Side-chain swaps in a minibinder against a Bacillales SAD domain protein

The target is a threonyl/alanyl tRNA synthetase SAD domain-containing protein from Bacillales. Its site combines helices bearing histidines and hydrophobic side chains, strands with accessible backbone groups, and neighboring loops.

Target sequence: MQIDWSWRFRNMQYHTLLHVISGYLYQHYNALATSSQIEKEHARLELSFSPEIIQEIPFVQLEQSIKKLLAQSHSVYTKILSRDEAEQKEGTIKTVINLLPASLNEIRIVQINDIDEQACGGTHVNNTTEIKNFSIMKIQNKGPMKKRIKIQLLD

Starting binder sequence: SVREWFRELPRDPDMRRPLAAALLKMSPFKAKNMLSFIFEVARRNGFSLGQRIALARKLEREMLRLAPEREREIRSMFRGIFRELQ

This is the structural model for those sequences.
Amino acid sequence: MQIDWSWRFRNMQYHTLLHVISGYLYQHYNALATSSQIEKEHARLELSFSPEIIQEIPFVQLEQSIKKLLAQSHSVYTKILSRDEAEQKEGTIKTVINLLPASLNEIRIVQINDIDEQACGGTHVNNTTEIKNFSIMKIQNKGPMKKRIKIQLLD
Amino acid sequence: SVREWFRELPRDPDMRRPLAAALLKMSPFKAKNMLSFIFEVARRNGFSLGQRIALARKLEREMLRLAPEREREIRSMFRGIFRELQ
């Protein structure tokens, strides 16, 4: 059904966008994503920041920085890696992977080229240019050094 | 085997507890994405929606037991997982 595809595609856009924002803030400011949700008409991401850096983060410019990054055409790859390869790409997953059955040798890694790479079972778009437009609706303080970023895709 | 592992996991706290502890060591965003992978493997190995939901509830309970101070974050993570499963 066309309506069902539209909702699935929008969820794929939100999911990739959350990975982009999380990866960008981690790479530039060492921020750690602590919560995420995709809702019908918006998504949100909560992150922790260090006290030394949070005051220097240009949150006013964040939307434009992410829009510029999306427009640079970053491919989204779904890769199947061996357990050893996956651990080398993302070492923090080692403890979980070692608890999975030994016969499971195919770990699904989602890579957004140059931005983010992690084990993920969710659906994504194929390129960041498929996220045409969005807004950061607000950025809320949710405690010392914690912020919630609310985003909405624009048609 | 993968199917036997998923069959035993909801029955055996000694399997669930180390897995829950390992997930708690990851950032919650990455842990949620890892859970999405684990449940996709379950789906591909023939486990029904009801079976996957039941396992997710047991994992949520185990993580809440191990880290009650993180209740809001754990429940938020699994609310997203339950939505993905459906």

The binder is an 86-residue helical protein. Its third helix lies in the middle of the site, its first two meet the target around Val96 to Leu104, and its fifth runs beside the target's Ser35 to Glu39. All structures and effects described here come from prediction, and none has been measured. Each design is made from, and compared with, the best design so far.

Swapping phenylalanine 37 to valine, in the binder's third helix, lowers computed binding. The ring lies against target Leu104, Ile107, Arg108 and Cys120, whereas valine reaches only Ala119 and Cys120. The shorter side chain probably leaves this pocket underfilled.

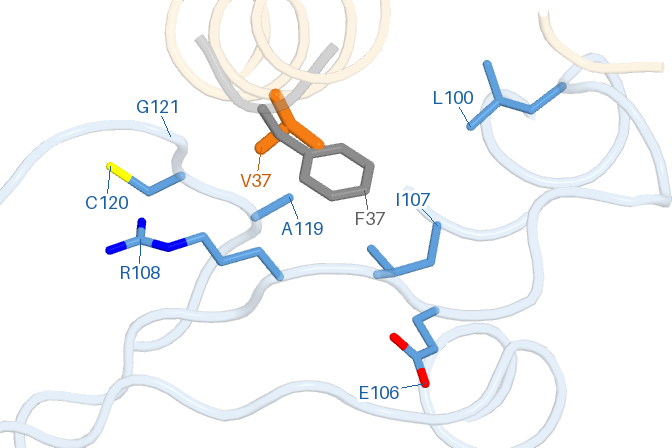
Phenylalanine 37 to valine near target Ile107, Arg108 and Cys120, with the old side chain gray, the new one orange and target residues blue. Dashes in these pictures mark polar contacts in a single prediction; some don't hold up in repeat predictions, and the text doesn't count them.

Changing proline 28 to glycine, at the start of the third helix, is predicted to be advantageous. Proline rests on target Thr34. Glycine instead makes a backbone hydrogen bond with target Ala33, and binder Ser27 and Phe29 also gain bonds to that residue's backbone. Removing the ring plausibly lets this segment settle against the strand. This becomes the best design so far.

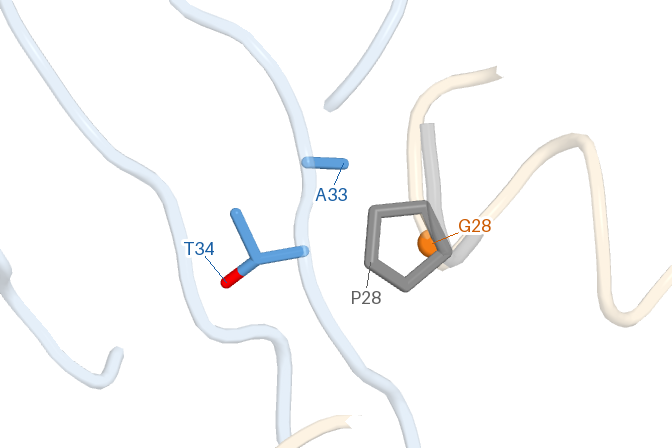
Proline 28 to glycine beside target Ala33 and Thr34.

The pairing of proline 18 to lysine and arginine 72 to glutamine ranks about the same. Position 18, in the second helix, touches target Leu99 either way. In the fifth helix, glutamine gives up a salt bridge to target Glu46 but also removes a positive charge near target Lys146 and Arg148, effects that may offset each other. Neither swap is kept.

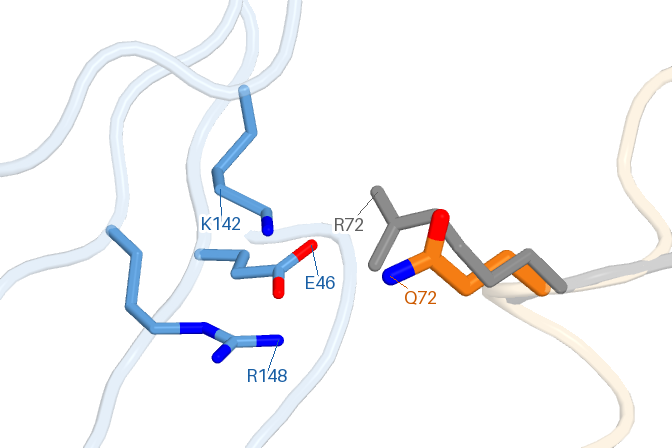
Arginine 72 to glutamine, with target Glu46, Lys142 and Arg148.

A design combining leucine 23 to tyrosine with arginine 72 to histidine comes out behind in the prediction. Tyrosine keeps the second helix's contact with target Val96, while histidine loses the Glu46 salt bridge. Glutamine lost that bridge too, without a net penalty, so the contacts do not readily explain the drop.

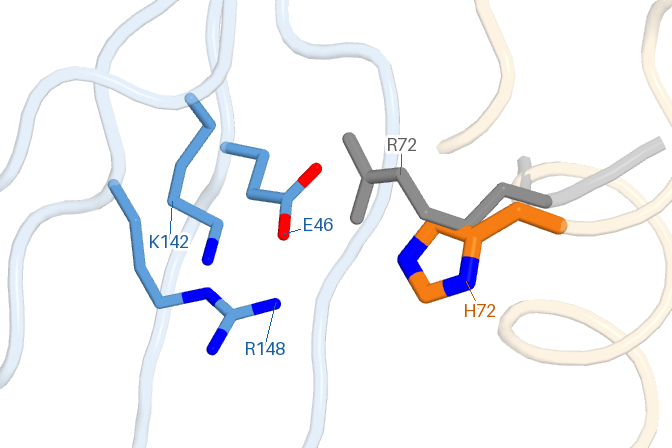
Arginine 72 to histidine, with target Glu46, Lys142 and Arg148.

With lysine 30 to glutamate, computed binding goes down. This third-helix lysine forms a salt bridge with target Glu90, while glutamate only grazes target Thr92 and Gln118. Placing a negative charge near an acidic partner is a likely cause.

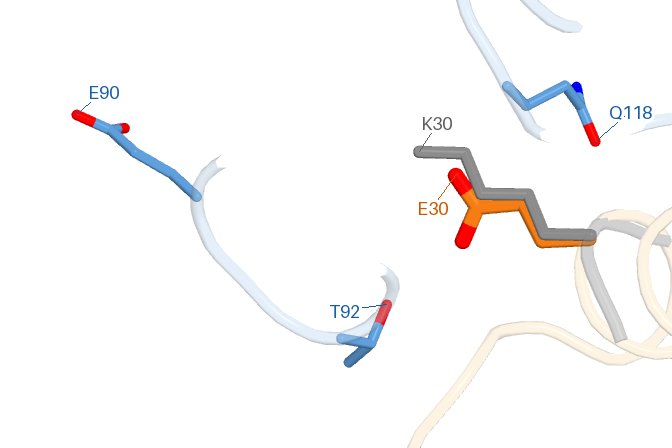
Lysine 30 to glutamate near target Glu90, Thr92 and Gln118.

Glycine 28 to valine, together with arginine 83 to isoleucine, ranks far lower. Valine sits on target Thr34 and loses the backbone bond to Ala33, much like the original proline. In the fifth helix, isoleucine still touches target Gln37 but cannot replace arginine's hydrogen bond to it or the salt bridge to Glu39. Either loss could contribute.

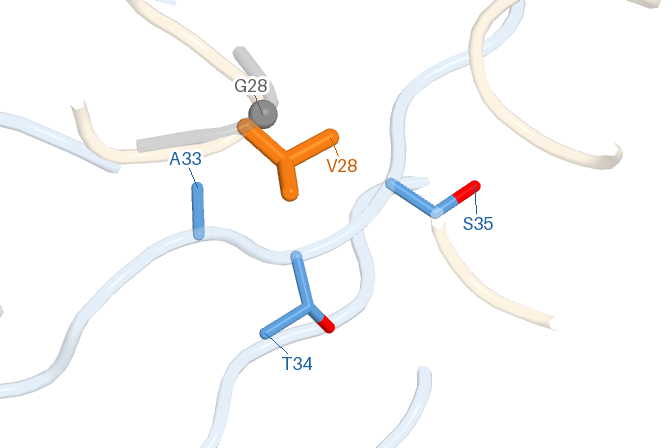
Glycine 28 to valine beside target Ala33, Thr34 and Ser35.

The design with glycine 28 to histidine and phenylalanine 29 to glutamine is expected to be a much weaker binder. Histidine trades the bond to target Ala33 for contacts with Thr34 and Ser35. Phenylalanine fills a pocket formed by target Leu18, His19, Ser22, Ala33, Ser36 and Leu45, where glutamine offers only hydrogen bonds to Ser22 and nearby Gln118. These new polar contacts seem a poor exchange for a buried ring and close backbone pairing.

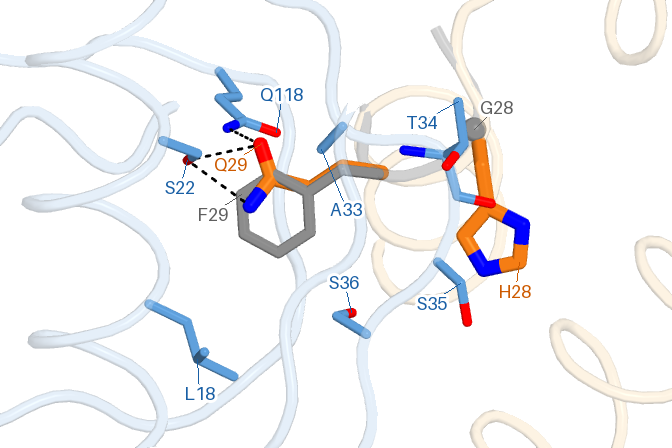
Glycine 28 to histidine and phenylalanine 29 to glutamine, with target Leu18, Ser22, Ala33 to Ser36 and Gln118.

Swapping lysine 30 to alanine and lysine 32 to methionine is predicted to be tolerated. Alanine forfeits the salt bridge to target Glu90. Methionine, also in the third helix, replaces hydrogen bonds to target Ser36 with packing against Ser35 and Ser36. Neither lysine appears indispensable, though new contacts, including a backbone bond from binder Met34 to target Ala119, may compensate. The swaps are not carried forward.

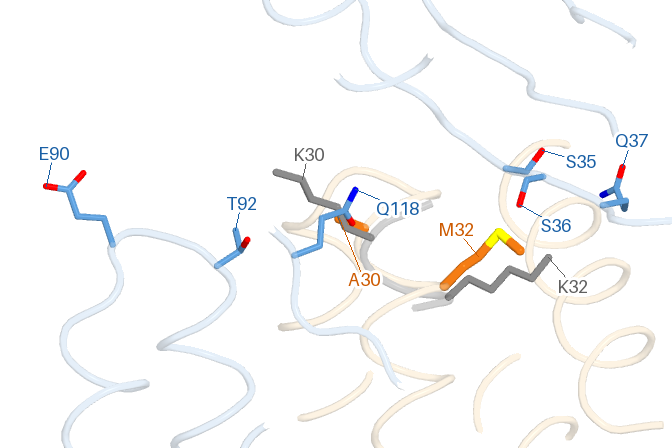
Lysine 30 to alanine and lysine 32 to methionine, with target Ser35, Ser36, Glu90 and Gln118.

Phenylalanine 29 to threonine, with lysine 32 to histidine, ranks lower. Threonine preserves the backbone bond to target Ala33 but no longer reaches Leu18, His19 or Leu45, and histidine finds no stable partner. The vacated pocket is a plausible cause, although the two swaps cannot be separated.

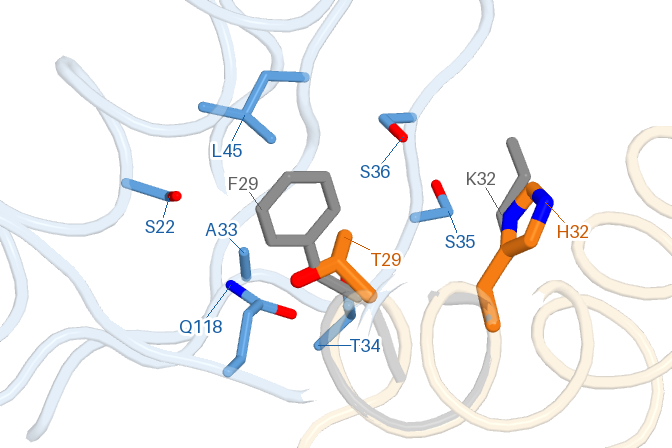
Phenylalanine 29 to threonine and lysine 32 to histidine, with target Ser22, Ala33 to Ser36 and Leu45.

Changing phenylalanine 37 to tyrosine is predicted to be damaging. The ring stays against target Ile107 and Arg108, and the residue gains a hydrogen bond to the backbone of Glu106. Elsewhere, binder Ala22 and Leu23 lose contacts with target Thr95 and Val96, respectively. Accommodating the hydroxyl may shift the binder at a cost the new bond does not repay.

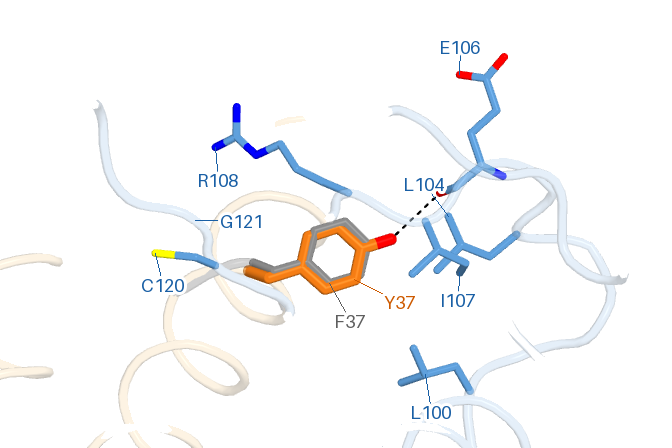
Phenylalanine 37 to tyrosine among target Leu104, Glu106, Ile107 and Arg108.

Computed binding is essentially unchanged by valine 2 to threonine plus lysine 32 to tyrosine. In the first helix, threonine keeps the contact with target Pro101, loses Leu104 and adds hydrogen bonding to Ser103. Tyrosine makes only glancing contact with target His15 and Ser36, again suggesting that the lysine's hydrogen bonds are dispensable. Neither swap is retained.

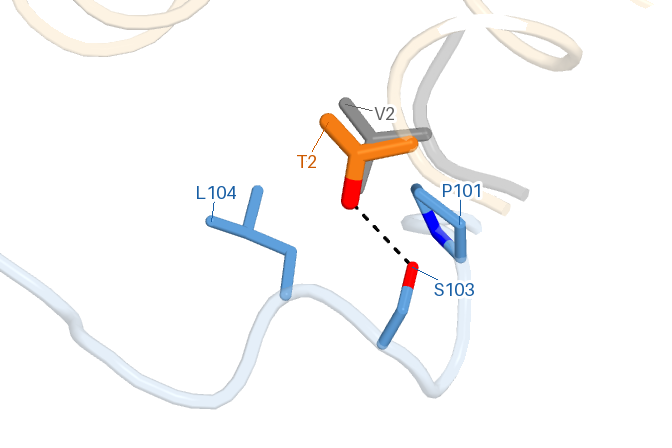
Valine 2 to threonine beside target Pro101, Ser103 and Leu104.

The swap of asparagine 33 to threonine comes out far behind in the prediction. From the third helix, asparagine hydrogen bonds to target His15, His19 and Gln118, and its backbone pairs with Gly121. Threonine keeps Gln118 and gains the backbone of Ala119, but loses the bonds to the histidines and Gly121. Polarity alone seems insufficient without the amide's reach and geometry.

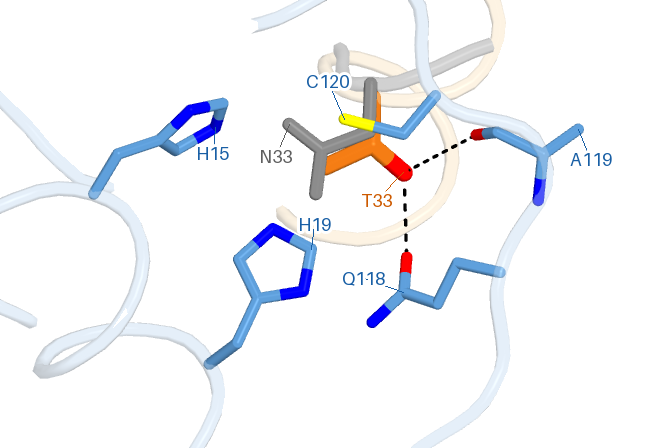
Asparagine 33 to threonine, with target His15, His19, Gln118 and Ala119.

Alanine 22 to isoleucine, combined with asparagine 33 to leucine, ranks far lower. The binder cannot be placed reliably, so its new contacts are unknown. Leucine has no side-chain groups to bond with the target histidines, and isoleucine might crowd the spot where the second helix meets target Thr95 and Val96.

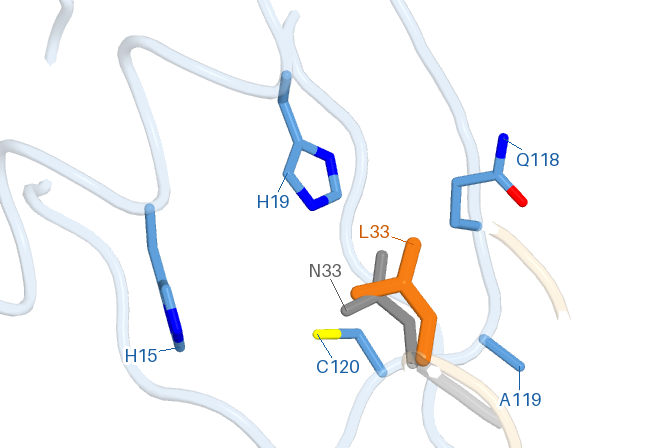
Asparagine 33 to leucine, with target His15, His19 and Gln118.

Lysine 30 to serine with lysine 32 to arginine gives a design expected to be a weaker binder. Serine exchanges the salt bridge to target Glu90 for a hydrogen bond to Gln118, and arginine makes no persistent contact. Since both lysines were replaced earlier without penalty, their loss is an incomplete explanation. The disappearance of the backbone bond between binder Asn33 and target Gly121 may matter.

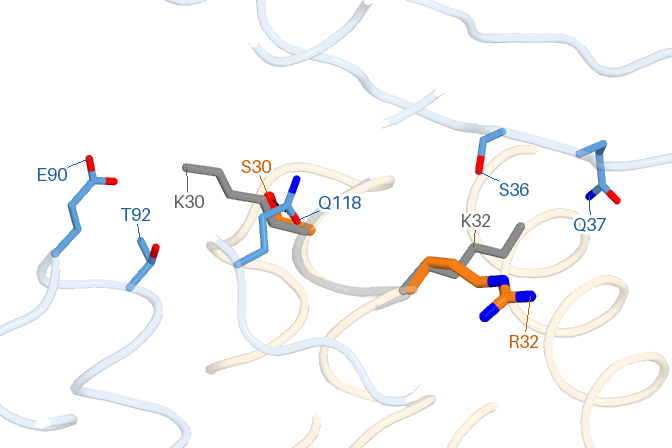
Lysine 30 to serine and lysine 32 to arginine, with target Ser36, Glu90 and Gln118.

Computed binding falls sharply with leucine 19 to aspartate and arginine 83 to methionine. The predicted arrangement is too uncertain to read contacts from. Aspartate puts a charge in the second helix near hydrophobic target Val96 and Leu99, and methionine cannot form the salt bridge to target Glu39. Either could be responsible.

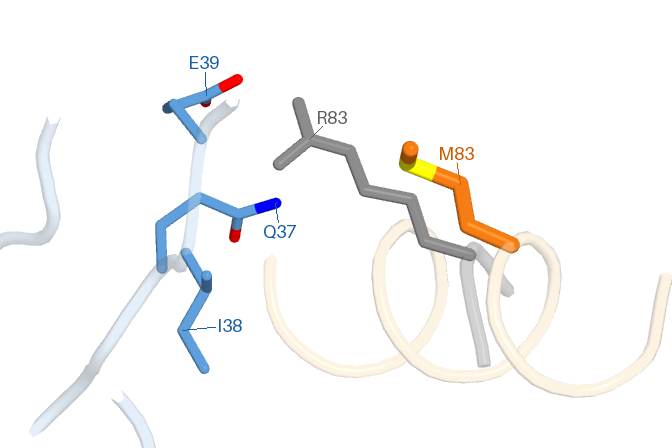
Arginine 83 to methionine, with target Gln37, Ile38 and Glu39.

Serine 76 to glutamate and arginine 83 to lysine, both in the fifth helix, together rank higher. Glutamate keeps a backbone hydrogen bond with target Gln37 and adds a salt bridge to Arg44. Lysine retains the links to target Gln37 and Glu39 and also bonds to the backbone of Ile38. Better charge matching is a reasonable explanation, though neither swap is tested alone. Both are carried forward in the new best design so far.

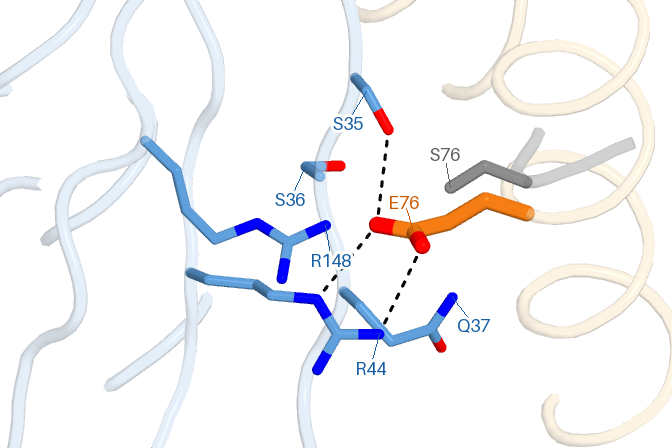
Serine 76 to glutamate near target Gln37, Arg44 and Arg148.

Lysine 32 to histidine with asparagine 33 to threonine is predicted to be severely damaging. Histidine only brushes target Ser36, and threonine again loses the bonds to target His15, His19 and Gly121. The large drop seen with threonine alone suggests that it could account for this result.

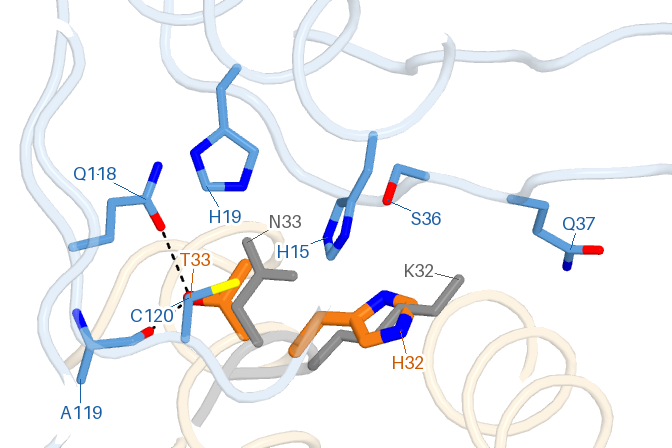
Lysine 32 to histidine and asparagine 33 to threonine, with target His15, His19, Ser36 and Gln118.

On its own, asparagine 33 to isoleucine ranks far lower. Isoleucine lies against target His19, Gln118 and Cys120 but makes none of asparagine's hydrogen bonds. Hydrophobic bulk apparently cannot satisfy this polar pocket.

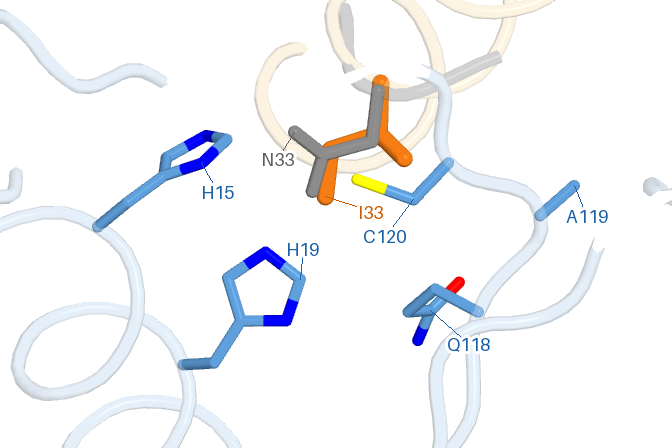
Asparagine 33 to isoleucine among target His15, His19, Gln118 and Cys120.

The best design overall carries proline 28 to glycine, serine 76 to glutamate and arginine 83 to lysine. It ranks higher than the starting design, and its interface is predicted with confidence.

Final binder sequence: SVREWFRELPRDPDMRRPLAAALLKMSGFKAKNMLSFIFEVARRNGFSLGQRIALARKLEREMLRLAPEREREIREMFRGIFKELQ

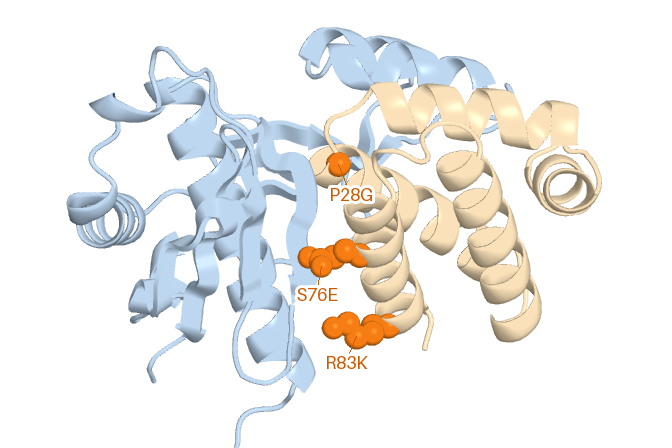
The final complex, with the target pale blue, the binder pale orange and side chains that differ from the start as orange spheres.

The predictions favor a binder anchored by its third helix, with Asn33 bonding to target His15, His19 and Gln118, Phe29 filling the pocket at target Leu18 and Leu45, and Phe37 against target Ile107 and Arg108. Glycine at binder position 28 suits the close approach to the target strand at Ala33. In the fifth helix, they favor the pairing of Glu76, facing target Arg44, with Lys83, facing target Glu39. Binder positions 2, 18, 32 and 72 accept some alternatives in paired swaps. They disfavor replacing Asn33, shrinking Phe37 or adding a hydroxyl to it, and placing an acid at position 30. On the less direct evidence of paired swaps, they also argue against small or polar residues at 29, bulk at 28, an acid at 19 and uncharged hydrophobic residues at 83.